Reshaping a helical minibinder on a cyclophilin-like domain

The surface this binder covers is a patch of strands and loops, where aromatic and aliphatic side chains lie beside a glutamate and several serines. It belongs to a cyclophilin-like domain-containing protein from Lactobacillaceae.

Target sequence: MKKISIEVQGKLYLAELEESKVSNEIQEQLPLNLKLNRSGSNEYYNSLPKSIKATANGTSHVQPGYIYYFAGSNAFSLNFADLNISPYSVIEIGRIVDSSLIEVLINGPETIDIKITLL

Starting binder sequence: SEEREYAKLASIYGYMIRIADADMKFLDKHGDTEYYNKLKEKRDKLKNGKTVKELKKYAKELDKMAKKAHKKLKDDYGEDEDVKQHLKNTEN

Folding the sequences together gives this model.
Amino acid sequence: MKKISIEVQGKLYLAELEESKVSNEIQEQLPLNLKLNRSGSNEYYNSLPKSIKATANGTSHVQPGYIYYFAGSNAFSLNFADLNISPYSVIEIGRIVDSSLIEVLINGPETIDIKITLL
Amino acid sequence: SEEREYAKLASIYGYMIRIADADMKFLDKHGDTEYYNKLKEKRDKLKNGKTVKELKKYAKELDKMAKKAHKKLKDDYGEDEDVKQHLKNTEN
Repeated sequence: MKKISIEVQGKLYLAELEESKVSNEIQEQLPLNLKLNRSGSNEYYNSLPKSIKATANGTSHVQPGYIYYFAGSNAFSLNFADLNISPYSVIEIGRIVDSSLIEVLINGPETIDIKITLL
Repeated sequence: SEEREYAKLASIYGYMIRIADADMKFLDKHGDTEYYNKLKEKRDKLKNGKTVKELKKYAKELDKMAKKAHKKLKDDYGEDEDVKQHLKNTEN
């Protein structure tokens, strides 16, 4: 696991990215400033500035506190709820370590600005 | 309840909307205004759906138009390596 900082609303939260081919290509794009859109009940997401060429097996059962990649739209996602998204699938790329960020996301607005930095 | 089913479907169909947004980006890159506008119309209807019945109806319409858009991208713009990668990513 590679430690990262996620800055939201001026506060820093600890998270981790996996050391996988997909995650490593995402890590090569860091630091990133992203405006994430809320998908109603489970996640904040937006597209990465550069495409990912690697692939991996995905899951349709998303879990709170996990970080996902959706290949269909080249999107980075912070997930905060349990949901079955079949027939779609996402690739696990990491997790939120500081669980207080999960509560921030659950109660958050329609959009948030984040900064993602390798530690 | 109707509210819980709506929220679940809106989240799931959000993935279909994201794929359509990527399709529109590539159609726009290649100046295909006709397919861009056709896809945008169906994408916007789904995004603005207010009921479970509307979400299901508009998702079927968007899926049908998205299949046409993917064929168009493959047939006319398939030499673009970014289009190739996008289409590969959406096949599964």

The 92-residue binder relies mostly on its first helix, setting Ile12, Tyr15, Arg18 and Ile19 against the target, while Asn89 reaches in from the fourth. Each candidate carries one replacement in the binder and is compared with the parent sequence, the best design up to that point. Every structure and effect described here comes from computer modelling, not from measurement.

What does Asn89Val do in the fourth helix? Prediction: the modelled interface is about as good as before. Asparagine rests against the target's Ala71 and hydrogen-bonds to its backbone. Valine keeps the contact but cannot make the bond, which suggests that the bond is dispensable. The parent sequence stays.

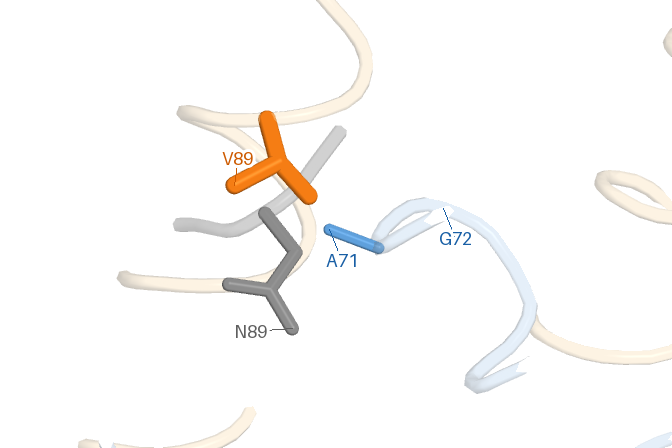
Asn89Val beside the target's Ala71 and Gly72, with the old side chain gray, the new one orange and target residues blue. Only one of the repeated predictions is pictured each time, with dashes for its possible hydrogen bonds; a bond that most other predictions lack is treated as absent in the text.

How does Tyr15Leu fare in the first helix? Prediction: predicted affinity holds steady. Tyrosine hydrogen-bonds to the target's Glu43 and lies against Phe70, Ile85, Tyr88 and Val90. Leucine gives up the target's Glu43 and Val90 but reaches the rest, so hydrophobic packing may matter more than the hydroxyl. Tyrosine is retained.

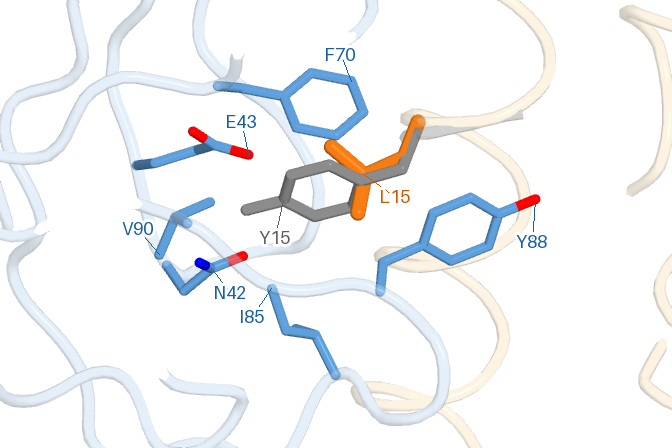
Tyr15Leu with the target's Glu43, Phe70, Ile85 and Tyr88.

And Tyr15Val? Prediction: the modelled interface deteriorates sharply. Valine still meets the target's Phe70 and Tyr88, but loses Ile85 as well as Val90 and the bond to Glu43. Shorter than leucine and less comfortable in a helix, it probably leaves this hydrophobic site underfilled.

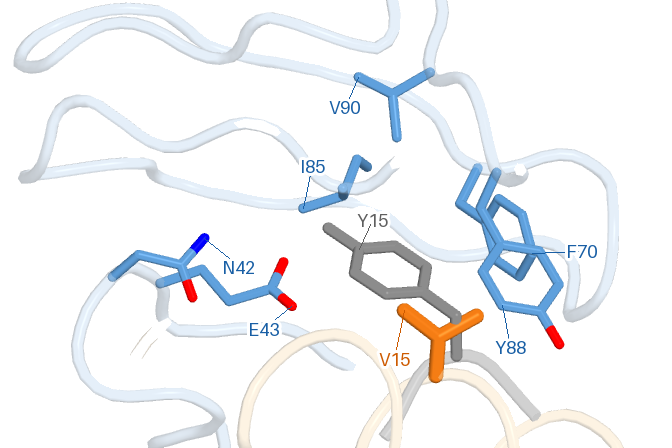
Tyr15Val with the target's Phe70, Ile85, Tyr88 and Val90.

What follows from Ile19His, one helical turn along? Prediction: predicted binding is much weaker. Isoleucine nestles against the target's Phe70, Gly72 and Tyr88, whereas histidine touches only Gly72. A flat, polar ring seems a poor substitute for a branched hydrocarbon beside these aromatics.

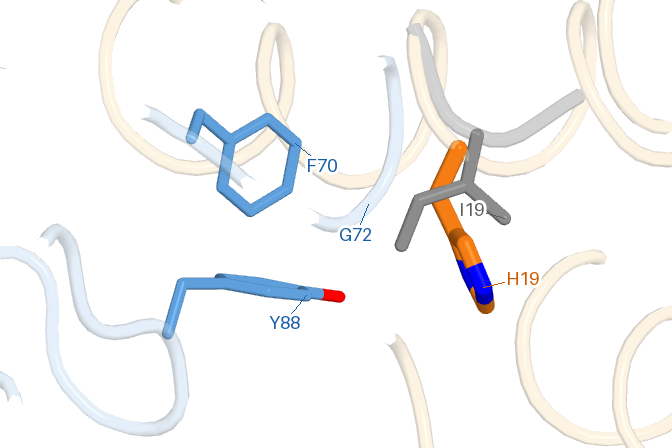
Ile19His with the target's Phe70, Gly72 and Tyr88.

What happens with Tyr15Trp? Prediction: predicted affinity falls steeply. The binder cannot be placed on the target with confidence, so there are no reliable contacts to compare with those of tyrosine. The larger ring may be hard to accommodate, but that is a guess.

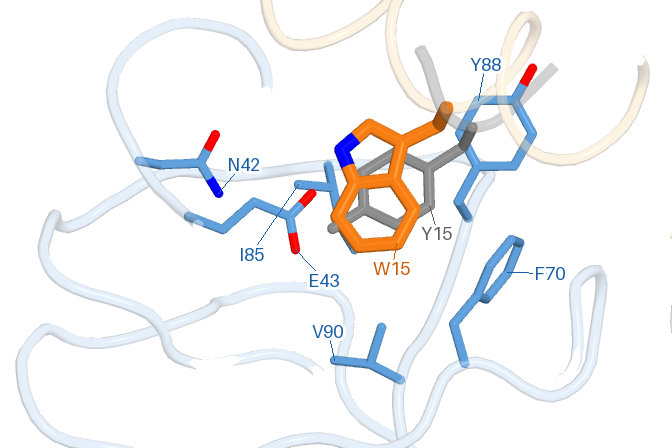
Tyr15Trp with the target's Glu43, Phe70, Ile85 and Tyr88.

How does Gln85Leu affect the fourth helix's fit? Prediction: the modelled interface improves. Glutamine only grazes the target's Ile52 and Lys53, while leucine settles against Lys53, plausibly along its hydrocarbon stem. The binder's Thr90 also meets the target's Gly72, although the binder's Asn89 loses its backbone bond. This candidate becomes the parent sequence.

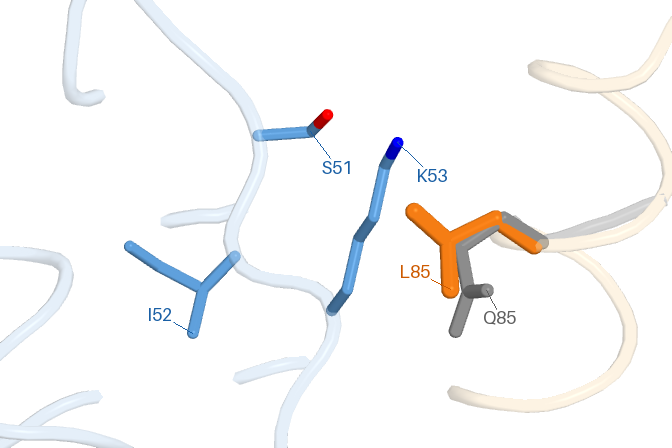
Gln85Leu near the target's Ser51, Ile52 and Lys53.

What about Leu85Glu at the same position? Prediction: predicted binding is weaker. An acid might be expected to pair with the target's Lys53, but glutamate hardly reaches it and forms no salt bridge. Leucine's packing appears to be lost with nothing there to replace it, and leucine stays.

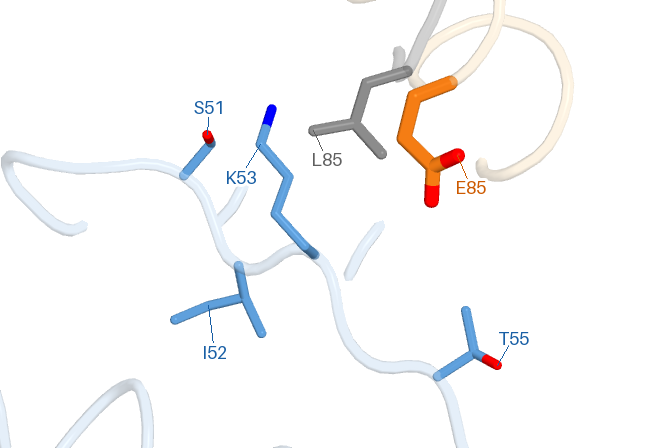
Leu85Glu near the target's Ile52, Lys53 and Thr55.

What does Arg18Gln change on the first helix? Prediction: predicted affinity rises. Arginine makes a salt bridge with the target's Glu43 and a hydrogen bond to Ser39. Glutamine instead hydrogen-bonds to the target's Glu43 and Ser73, while keeping arginine's packing against Tyr45 and Phe70. A shorter, neutral side chain may fit this partly aromatic spot more easily. Gln18 is carried forward.

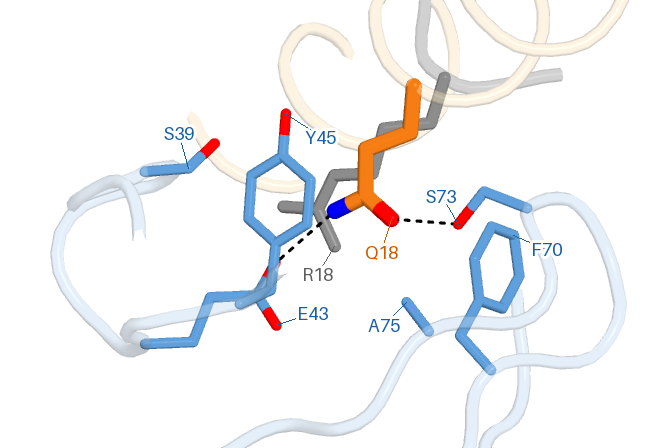
Arg18Gln with the target's Ser39, Glu43, Tyr45, Phe70 and Ser73.

How does the design respond to Ser11Lys? Prediction: the modelled interface deteriorates. Serine only brushes the target around Gly40 and Leu83. Lysine gains a hydrogen bond to the target's Ser41 and leans on Leu83, but the binder's Ile12 slips off the target's Pro87, and the binder's Tyr15 off the target's Glu43 and Val90. The long side chain may unsettle its neighbours, and serine remains.

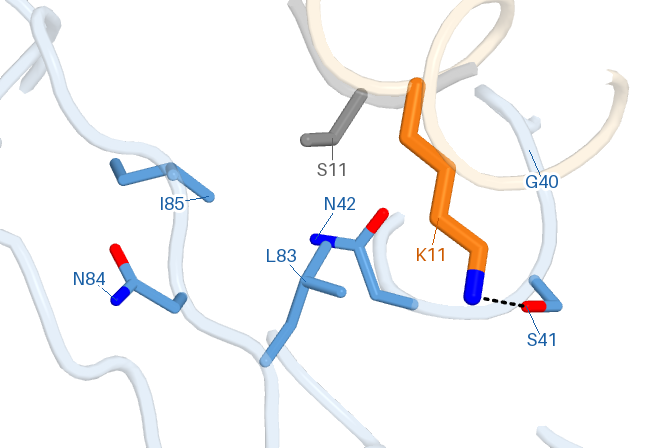
Ser11Lys with the target's Ser41, Asn42, Leu83 and Ile85.

What is the effect of Met65Gln in the third helix? Prediction: predicted binding is stronger. Neither side chain has a lasting contact with the target, so the cause is unclear. Elsewhere, the binder's Ser11 gains hydrogen bonding to the target's Ser41 and the binder's Ile12 meets the target's Ile85, while some other packing is lost. The first helix may sit a little differently. Gln65 joins the parent sequence.

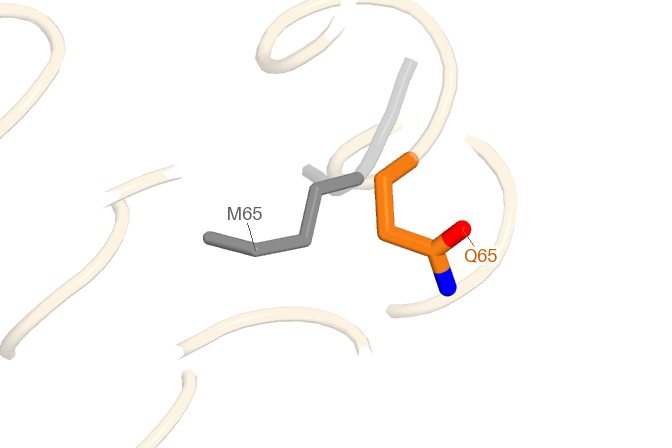
Met65Gln, with no target residue close enough to draw.

What does the reversal Leu85Gln do now? Prediction: predicted affinity is essentially unchanged. In this background both side chains merely skim the target's Ser51, Ile52 and Lys53, and with glutamine the binder's Asn89 regains its bond to the target's Ala71. Leucine's earlier advantage seems to depend on the surrounding design, though leucine is kept.

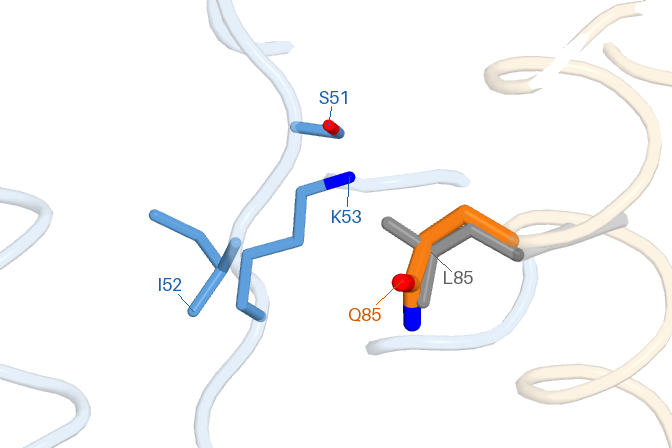
Leu85Gln near the target's Ser51, Ile52 and Lys53.

How does Ala7Leu play out, early in the first helix? Prediction: the modelled interface neither improves nor deteriorates. Like alanine, leucine has only a glancing contact with the target's Ser41, so its extra hydrophobic surface apparently finds nothing to cover.

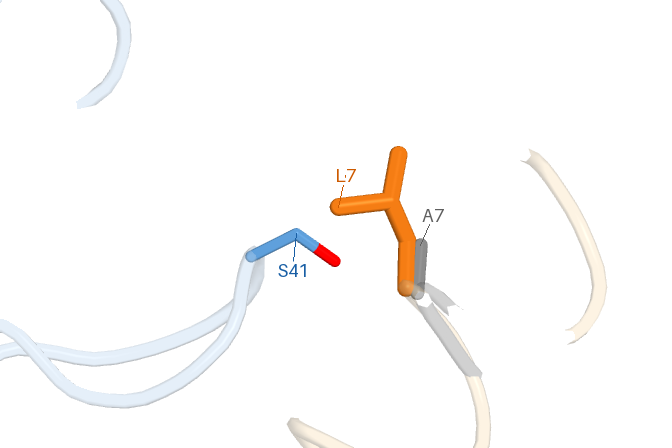
Ala7Leu beside the target's Ser41.

And Ala7Pro? Prediction: predicted binding stays about the same. Proline, too, scarcely touches the target's Ser41, while the binder's Lys8 picks up a contact with the target's Leu83. Proline usually disrupts helices, but may be tolerated this near the start of the chain.

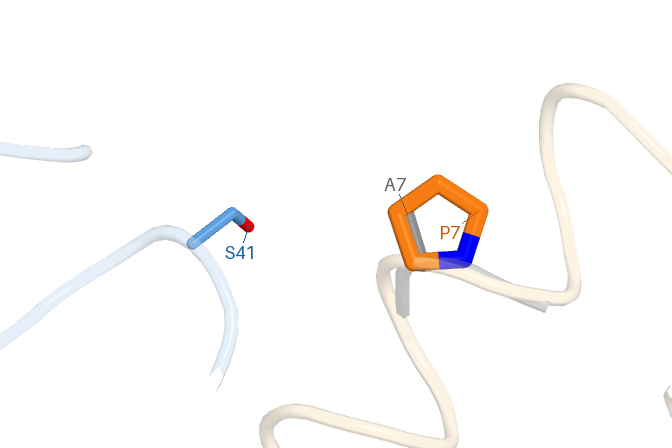
Ala7Pro beside the target's Ser41.

What comes of Ala7Ser? Prediction: there is no clear shift in predicted affinity. Serine turns alanine's faint contact into a hydrogen bond with the target's Ser41. At the rim of an interface, such a bond probably just replaces one with water. Alanine stays.

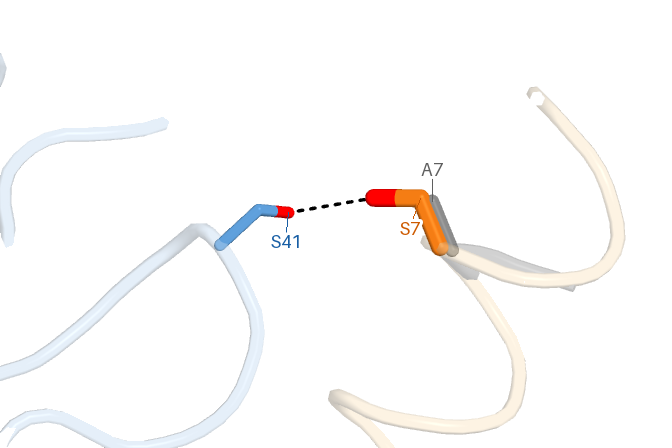
Ala7Ser beside the target's Ser41.

What does Asp76Lys do in the third helix? Prediction: the modelled interface is much as it was. The charge is reversed, but neither residue is in regular contact with the target, which likely explains the indifference. The replacement is not adopted.

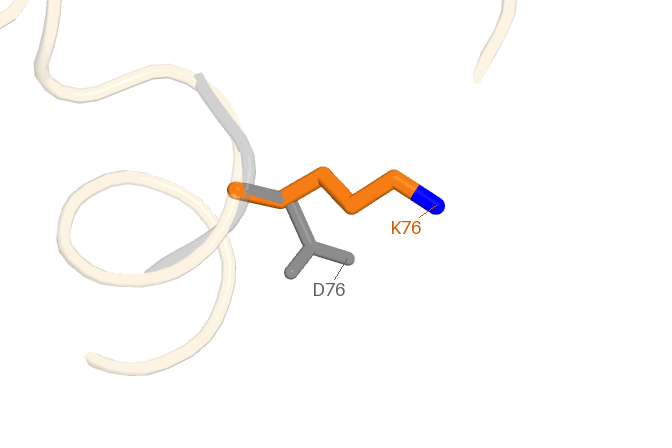
Asp76Lys, with no target residue within drawing range.

How does Ile19Ala compare? Prediction: predicted affinity falls. Isoleucine's packing against the target's Phe70, Gly72 and Tyr88 gives way to faint contacts with Phe70, Gly72 and Ser73. The binder's Met16 moves onto the target's Tyr88, apparently without making up the loss. Together with the histidine result, this points to a need for a sizeable nonpolar side chain.

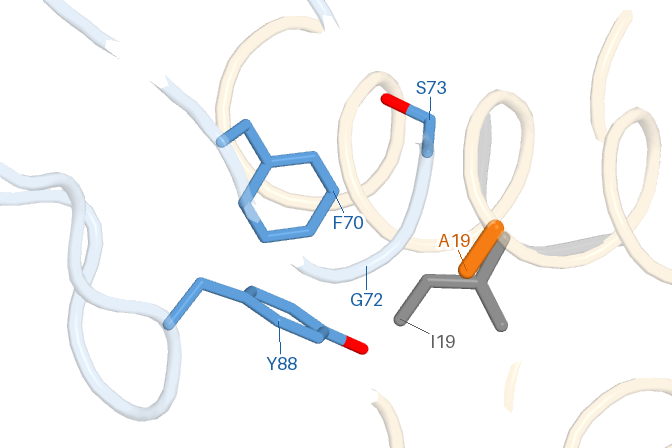
Ile19Ala with the target's Phe70, Gly72, Ser73 and Tyr88.

What about Ala7Asn? Prediction: predicted binding is comparable to that of the parent sequence. Asparagine comes no more firmly against the target's Ser41 than alanine does. A hydrogen bond appears between the binder's His86 and the backbone of the target's Gly72, with no evident benefit, and alanine is retained.

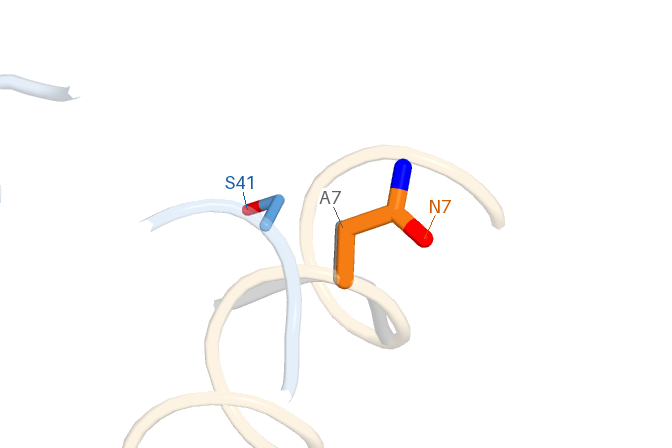
Ala7Asn beside the target's Ser41.

How does Tyr15Trp behave in the present parent sequence? Prediction: the modelled interface deteriorates badly. Tryptophan keeps tyrosine's packing against the target's Glu43, Phe70, Ile85 and Tyr88 and adds Val90, but lacks the hydrogen bond tyrosine now makes to Asn42. The binder's Ser11, Ile12 and Gln18 each lose some hold on the target. Since leucine managed without a hydrogen bond earlier, excess bulk displacing the helix is the likelier cause.

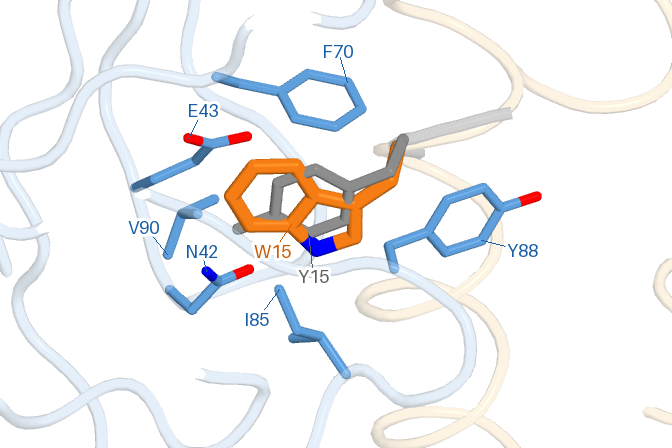
Tyr15Trp with the target's Asn42, Glu43, Phe70, Ile85 and Tyr88.

The best design overall combines Gln85Leu, Arg18Gln and Met65Gln. Its predicted binding is much stronger than that of the starting binder, and its interface is modelled with confidence.

Final binder sequence: SEEREYAKLASIYGYMIQIADADMKFLDKHGDTEYYNKLKEKRDKLKNGKTVKELKKYAKELDKQAKKAHKKLKDDYGEDEDVKLHLKNTEN

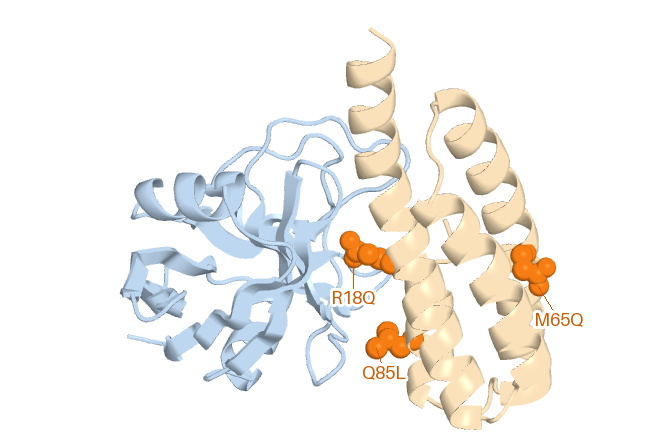
The final complex, with the target pale blue, the binder pale orange and side chains that differ from the start as orange spheres.

For this target, the predictions favor a helix that lays well-sized hydrophobic side chains across its Phe70, Ile85 and Tyr88. Binder position 15 suits tyrosine or leucine, while valine seems too small and tryptophan too large. Position 19 favors isoleucine over histidine or alanine, and the binder's Ile12 extends the same face, though it goes untested. Alongside, position 18 prefers glutamine to arginine for reaching the target's Glu43 and Ser73, and position 11 does better with a small serine than with lysine next to the target's Ser41.

The fourth helix adds lighter support, with the binder's Asn89 and Thr90 on the target's Ala71 and Gly72. At binder position 85, leucine helps in one background and matches glutamine in another, while glutamate is best avoided. Glutamine at 65 is favored for reasons the contacts leave open, and positions 7 and 76 accept everything tried. Overall, the predictions favor preserving the fit of the hydrophobic centre over adding isolated hydrogen bonds at its edge.